# Designing a minibinder for an RNase H type-1 domain-containing protein

The target is an RNase H type-1 domain-containing protein from Cellvibrionales.

Target sequence: MPKLDHEPLCLITSGCLQKQLSAGFLKNLGAWSYLVDHVQEQKHSSGTSFNTSSDEMALTAVVRGLEEVEIPSNIEVTVTNEFLMNGATLWLYAWKKNNWKTFTGQEIENKKLWQELEKRIDFHTKVTWKLASTTKLRPEINFVDKLCQLEIAAVISGL

Starting minibinder: SPNARWLSSAQAVEVLKAAKEHGITEEEFSAVQARVDAENEARGGSMTPEEYVRRLKQRFAELQ

The two are predicted to dock like this:
Amino acid sequence: MPKLDHEPLCLITSGCLQKQLSAGFLKNLGAWSYLVDHVQEQKHSSGTSFNTSSDEMALTAVVRGLEEVEIPSNIEVTVTNEFLMNGATLWLYAWKKNNWKTFTGQEIENKKLWQELEKRIDFHTKVTWKLASTTKLRPEINFVDKLCQLEIAAVISGL
Amino acid sequence: SPNARWLSSAQAVEVLKAAKEHGITEEEFSAVQARVDAENEARGGSMTPEEYVRRLKQRFAELQ
Repeated sequence: MPKLDHEPLCLITSGCLQKQLSAGFLKNLGAWSYLVDHVQEQKHSSGTSFNTSSDEMALTAVVRGLEEVEIPSNIEVTVTNEFLMNGATLWLYAWKKNNWKTFTGQEIENKKLWQELEKRIDFHTKVTWKLASTTKLRPEINFVDKLCQLEIAAVISGL
Repeated sequence: SPNARWLSSAQAVEVLKAAKEHGITEEEFSAVQARVDAENEARGGSMTPEEYVRRLKQRFAELQ
């Protein structure tokens, strides 16, 4: 008999930018999406932002998804963005110790979101990480990517 | 939440339509967004997305 309380929560995330085919405000329109998947319960969300980057959107999806889980939990996070994966698993601790600066002394990009991510990781019992590109394609990953693209499409179609 | 910039698609459409209505250039849009971001930061990040949209639209109108 499976023990549902021992299975980790799965947080699956995506971030994307509008492909720029026309000039103007759509140039840097981005979207983020996530799915929190636990055996009996699923929650998803998405949103948009202006003047953003794919890294910022990917990081936003993770922070928002971790915030969705209000009780300290064991969480497996799947991300599509390699820089985010490396930041979360390799560089975060060193950045914190180095006052959120690169080795050249410049403030890291998206400092506030990285600080919020660190707080969210500390809130939870255990956070583990997977990169979607190294994982066999799953319906949940496709769903989250589609949700992200649909946010962009909804903005365009409403104009 | 301090993330007032995270808009629904409907809110994003509302902002873009207002910018077009007021003839806002790309540079003016970025400047207004930076101004509203600074206003939000000065009050501790307390703006909701609804208030963020309202302030953007107000500042667009003020430029005309």

All structures and effects described here come from a structure prediction model, not from measurement, and real binding may differ.

## Helix 2 and nearby positions

The first variant makes two changes in the binder's helix 2, S30R and Q33Y, and the predicted effect is strongly negative. In the starting design, which is the template for now, S30 and Q33 both hydrogen bond to the target's N51. With the larger side chains, the model cannot place the binder reliably. Disturbing these polar contacts is a plausible cause, though the two changes cannot be judged separately.

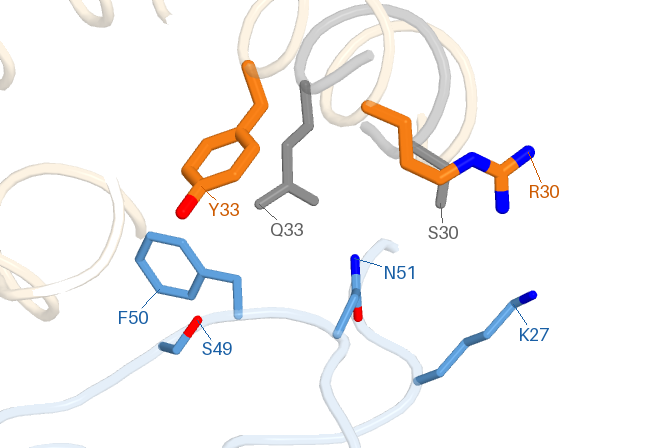
S30R and Q33Y near target K27, S49, F50 and N51, with old side chains in gray, new ones in orange and target residues in blue. Dashes in these pictures mark polar contacts in a single prediction; the description keeps to bonds found in a majority of the models.

Combining R5M, in the binder's N-terminal loop, with E41K in helix 2 makes binding less likely, by the model. R5 hydrogen bonds to the backbone of target F50, whereas methionine only grazes target T48 and S49. E41 forms a salt bridge with target K112, and reversing its charge leaves no lasting contact. Either loss could account for the result.

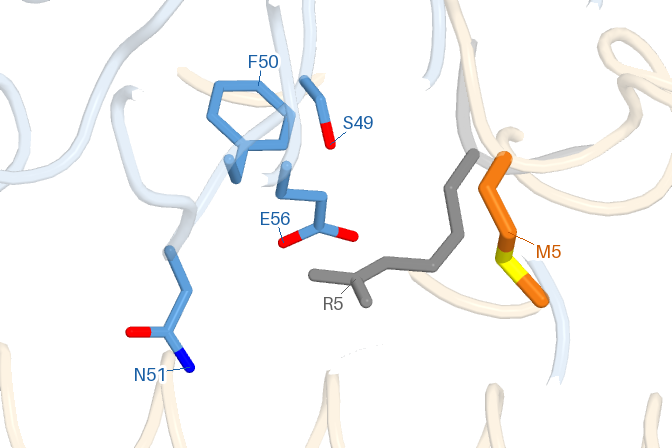
R5M beside target S49, F50, N51 and E56.

A19M in helix 1, together with E41L, has a large negative predicted effect. The binder's small A19 rests against target F25, where methionine may need more room than is available, and leucine cannot keep the salt bridge to target K112. The variant has no dependable modelled position, so neither explanation can be checked.

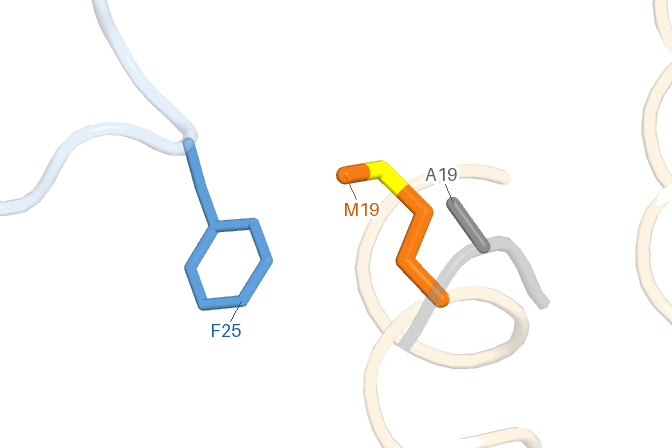
A19M beside target F25.

With I24Y and Q33R, the design is much less likely to bind, by the model. The binder's I24, in the loop between helices 1 and 2, only brushes target F25, while Q33 hydrogen bonds to target N51. The predicted complex becomes uncertain. Suspicion falls on Q33R because it replaces a defined contact, but the added bulk at position 24 could also matter.

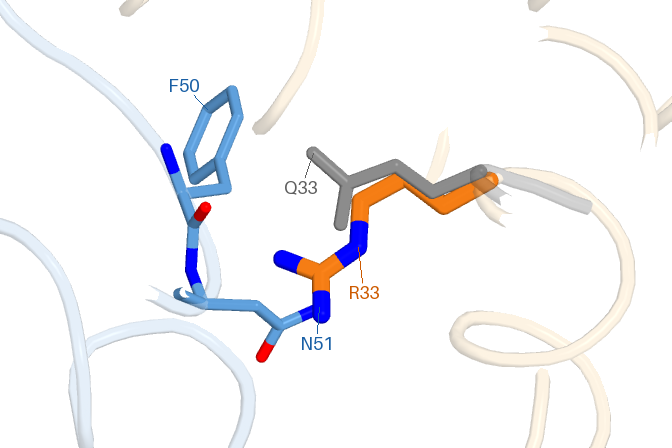
Q33R near target F50 and N51, with the variant superimposed on the template's pose.

For I24G alone, the predicted effect is neutral. Glycine, like isoleucine, hardly reaches target F25, although the binder's K20 now lies against that ring. The isoleucine side chain appears to contribute little to the interface. The starting design remains the template.

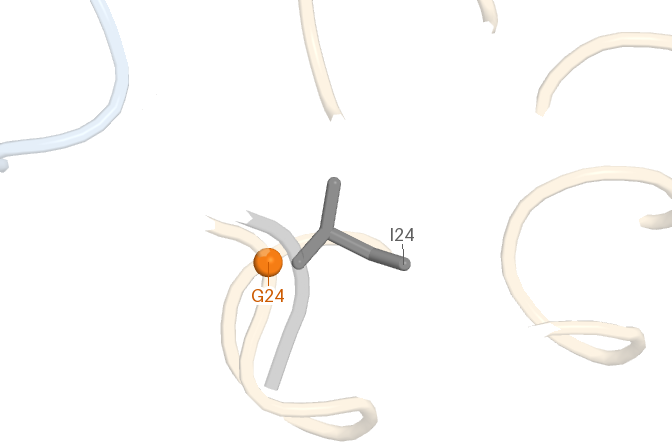
I24G in the binder, with no target residue near enough to be shown.

## The N-terminal loop and the contacts around target F25

The next variant carries P2I and N3Y, and its predicted effect is strongly positive. Neither P2 nor N3 has a lasting contact with the target. Now I2 packs against target E116, while Y3 lies against target R64 and E67 and hydrogen bonds to E67. Further along the binder, K20 gains packing with target F25, and Q33 with target F50.

Charged side chains have hydrocarbon stems that can support nonpolar packing. Tyrosine suits such a surface because its ring can cover the stems while its hydroxyl can bond to a charged tip. The pair seems to turn an idle terminus into additional interface, although this variant cannot divide the credit. It becomes the template.

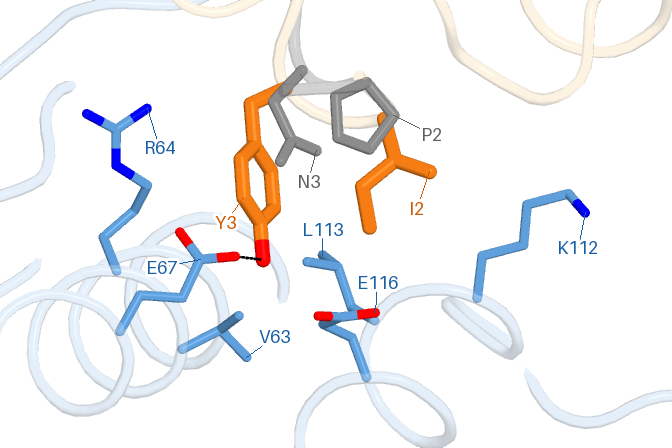
P2I and N3Y among target R64, E67, K112, L113 and E116.

S30D, in helix 2, leaves the design less likely to bind, by the model. In the new template S30 only skims target K27 and N51. Aspartate makes a salt bridge with the first and a hydrogen bond with the second, but the binder's Q33 stops packing against target F50. Exposed polar contacts often yield little because they replace interactions with water, and here they may not repay the lost packing.

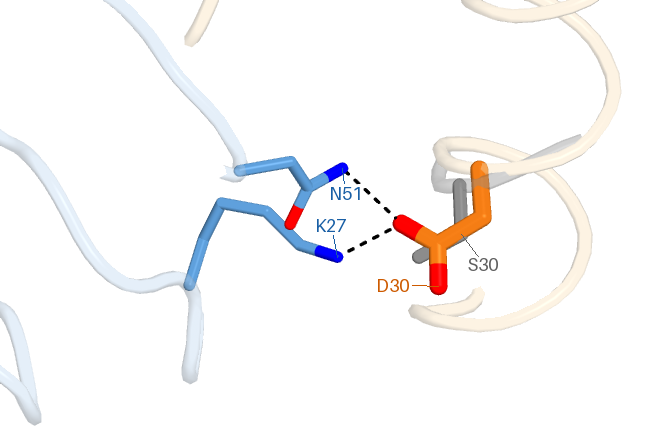
S30D beside target K27 and N51.

The predicted effect of L7N with E26M is sharply negative, and the binder no longer has a well-defined placement. In the template, the binder's L7 hydrogen bonds through its backbone to T48, on a target strand, and rests its side chain on target F50. E26, in helix 2, packs against target F25 and K27. Asparagine retains the backbone groups but is a poor partner for an aromatic ring, so it may loosen the loop's hold on the strand. A contribution from E26M cannot be excluded.

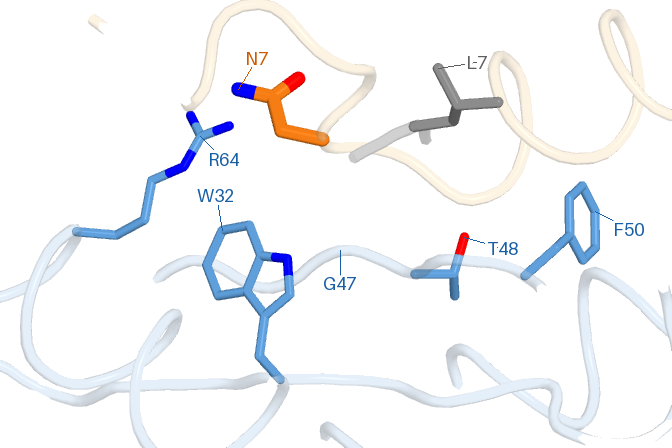
L7N near target W32, G47, T48, F50 and R64.

## Helix 1

V15L and K20W together make binding far less likely, by the model. In the template, the binder's V15 packs against target F50 and K20 against target F25. Both replacements are larger and hydrophobic, which might seem suitable beside phenylalanines, yet the model finds no convincing arrangement of the complex. One or both may crowd a surface that already fits.

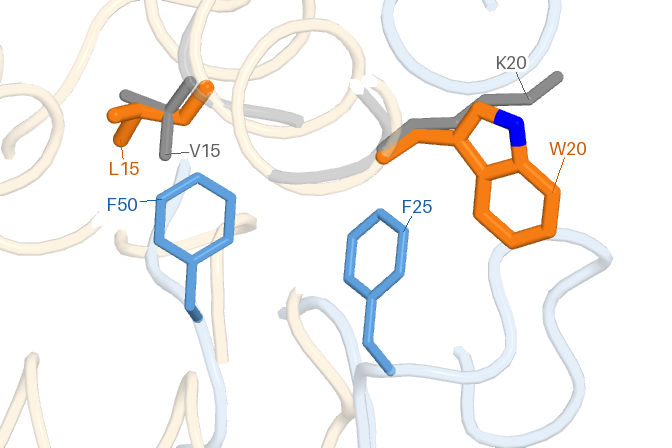
V15L and K20W near target F25 and F50, with the variant overlaid on the template's pose.

Another pair of enlargements, L16F and A19I, also has a strongly negative predicted effect. The binder's L16 spans target F25, L26, F50 and L159. Phenylalanine keeps these contacts except the one with F50, and I19 still meets target F25 as alanine does. The disturbance spreads: binder L7 and Q33 both lose their packing on target F50, and Q33 loses its hydrogen bond to that residue's backbone. The extra volume probably shifts the binder away from F50. Neither helix 1 variant is kept.

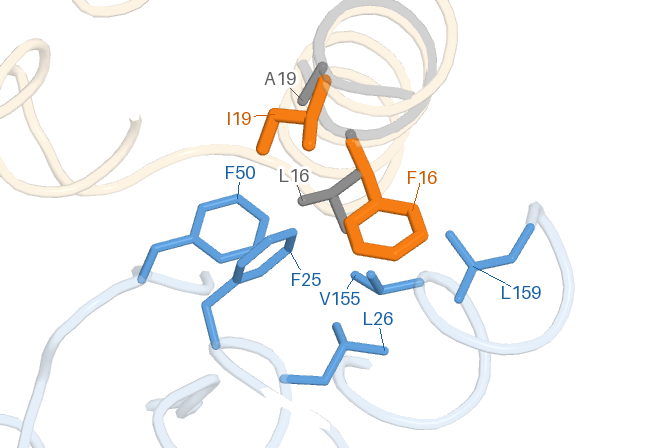
L16F and A19I among target F25, L26, F50, V155 and L159.

## Around target W32, F50 and N51

W6D, in the N-terminal loop, has a positive predicted effect. The binder's tryptophan packs against target W32, T60 and L113. Aspartate gives up T60 and L113, but still packs against W32, adds a hydrogen bond to it and forms a salt bridge with target R64. Elsewhere, the backbone of binder S9 gains a hydrogen bond to target E151, while binder E26 loses its packing on target K27.

A tryptophan's indole NH and an arginine's positive charge are both good partners for a carboxylate. This site therefore seems better served by matching polar groups than by a large hydrophobic ring. The variant becomes the template, carrying P2I, N3Y and W6D.

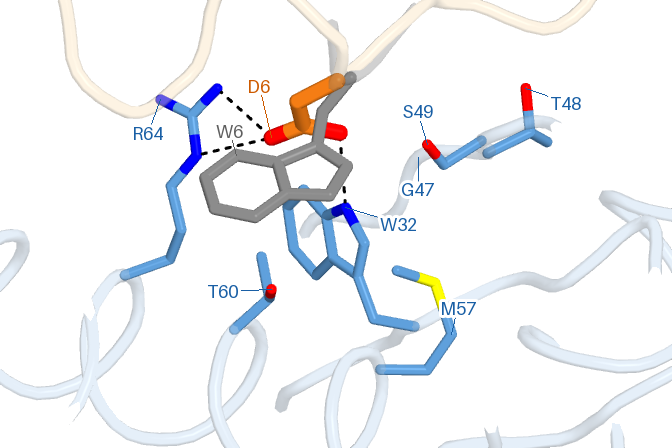
W6D near target W32, T48, T60 and R64.

By the model, Q33F makes the binder less likely to bind. The binder's Q33 packs against target F50 while hydrogen bonding to its backbone and to target N51. Phenylalanine preserves only the packing. Binder I2 gains contact with target K112, and binder L16 loses contact with target L26. As a single change, this variant supports a role for the glutamine amide, and agrees with the poor predictions for the earlier pairs containing Q33Y and Q33R.

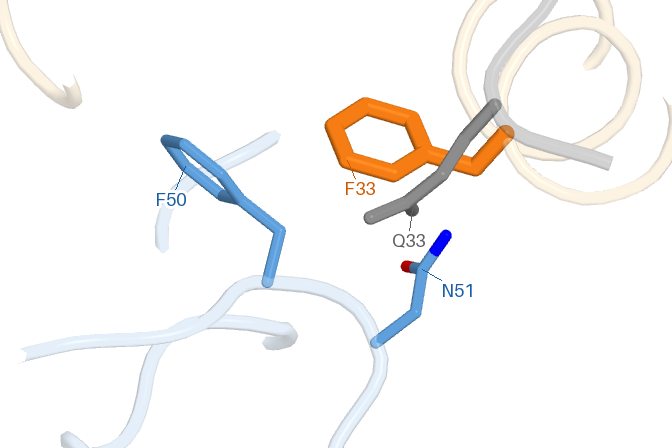
Q33F beside target F50 and N51.

When I24L is paired with F29Y, the predicted effect is large and negative. Leucine at binder position 24 remains marginal to target F25. In helix 2, Y29 keeps the phenylalanine's contacts with target F25 and F50 and adds target L26. However, hydrogen bonds disappear between binder Q33 and target N51, and between the binder's S9 backbone and target E151. Since position 24 tolerates glycine, a hydroxyl pushed into a hydrophobic patch is the likelier cause, though it is not tested alone.

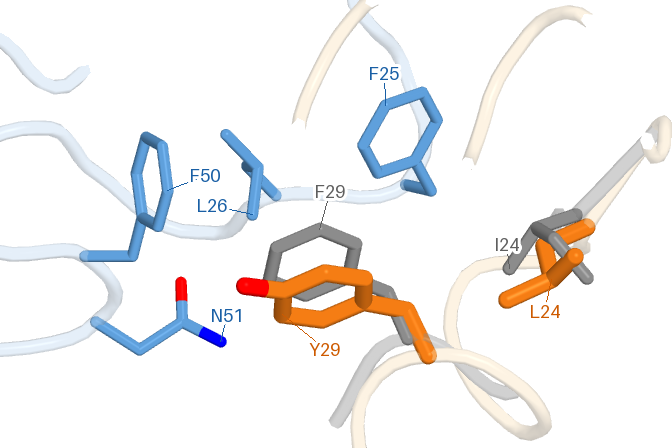
I24L and F29Y near target F25, L26, F50 and N51.

S8Y with V15I is much less likely to bind, by the model. The binder's S8, just before helix 1, lightly touches target T48 and E151, and tyrosine only grazes T48. I15 packs against target F50 as valine does. The neighbouring binder S9 loses its backbone hydrogen bond to target E151. These modest differences do not fully explain so large an effect.

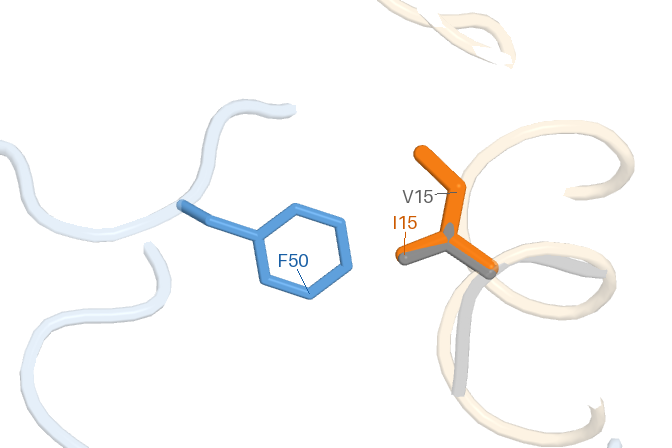
V15I beside target F50.

## Contacts with the target's helices

Y3I has a strongly negative predicted effect. The binder's tyrosine packs against target R64 and E67 and hydrogen bonds to E67, whereas isoleucine makes no persistent contact. Binder I2 also loses its packing on target E116, and renewed contact between binder E26 and target K27 does not compensate. Hydrophobicity alone is evidently insufficient at position 3, where tyrosine's reach and hydroxyl may help hold the whole terminus in place.

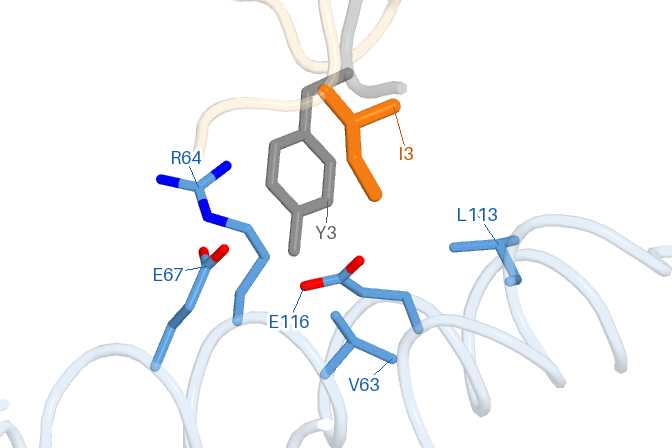
Y3I near target V63, R64, E67, L113 and E116.

For V13A with F29M, the predicted effect is negative. In helix 1, the binder's V13 packs against target V155 and G158, but alanine reaches only G158. M29 keeps the phenylalanine's contact with target F50 and loses target F25. Binder A12 and L16 also lose their packing on F50. There are some gains: binder S9 packs against target V155 and exchanges its backbone hydrogen bond to target E151 for a side-chain one, and binder Q33 packs against target N51. The pair appears to underfill the hydrophobic centre, and these gains do not make up for it.

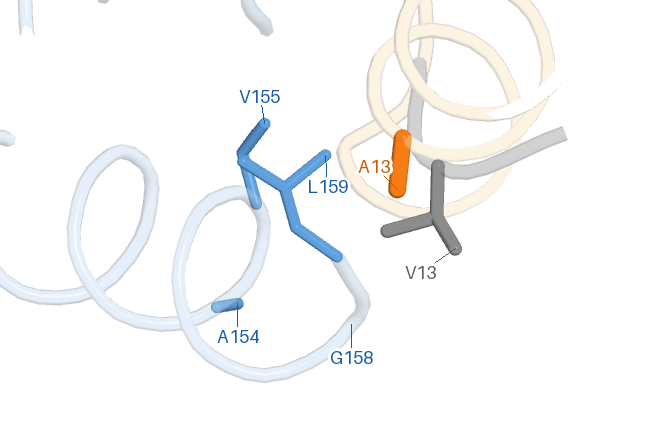
V13A near target A154, V155, G158 and L159.

Y3N, which restores the binder's starting residue, makes binding less likely, by the model. Asparagine only brushes target R64, without tyrosine's packing or its hydrogen bond to target E67. Because I2 and D6 remain, the comparison shows that Y3 contributes in its own right. Neither a short polar side chain nor a branched hydrophobic one replaces it.

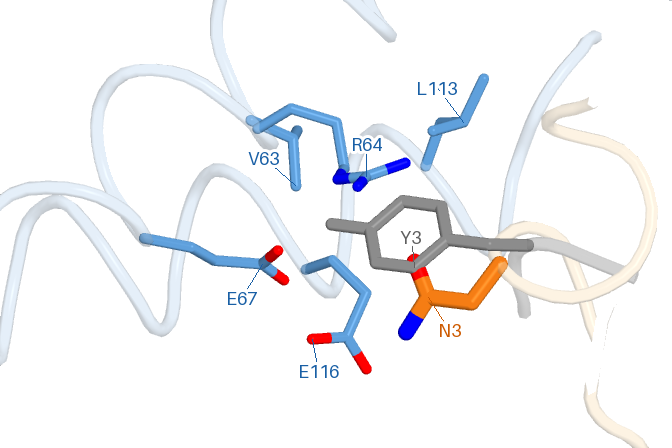
Y3N near target V63, R64, E67, L113 and E116.

## The interface as a whole

The best design carries P2I, N3Y and W6D, all in the N-terminal loop. By the model it is far more likely to bind than the starting design, and its interface is predicted with confidence.

Final sequence: SIYARDLSSAQAVEVLKAAKEHGITEEEFSAVQARVDAENEARGGSMTPEEYVRRLKQRFAELQ

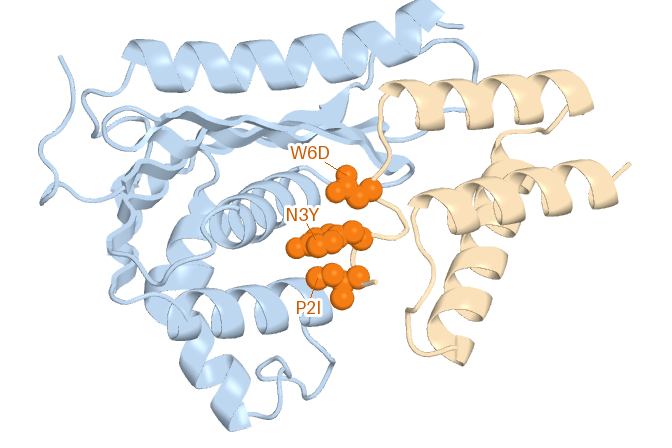
The complete final complex, with the target in pale blue, the binder in pale orange and the side chains that differ from the start as orange spheres.

The predictions favor a closely fitted hydrophobic centre. Binder L7, A12, V15, L16 and F29 surround target F50, while L16, A19 and F29 cover target F25, and V13 meets target V155 and G158. These positions appear to need nonpolar side chains of about their present size. Variants that enlarge, shrink or add polarity to them all fare worse, although each contains two changes, which limits conclusions about any one position.

Around this centre, the predictions favor well-placed polar groups. The binder's R5 and the backbone of L7 hydrogen bond along the target's T48 to N51 segment, and glutamine at position 33 bonds to the target's F50 backbone and N51. Aspartate at position 6 suits target W32 and R64. Tyrosine at position 3 suits target R64 and E67, with I2 beside it against target E116, though the separate value of I2 is untested.

The changes to avoid, by the model, are extra bulk against target F25 and F50, loss of the binder's Y3 or the Q33 amide, and new peripheral salt bridges that come at the expense of central packing.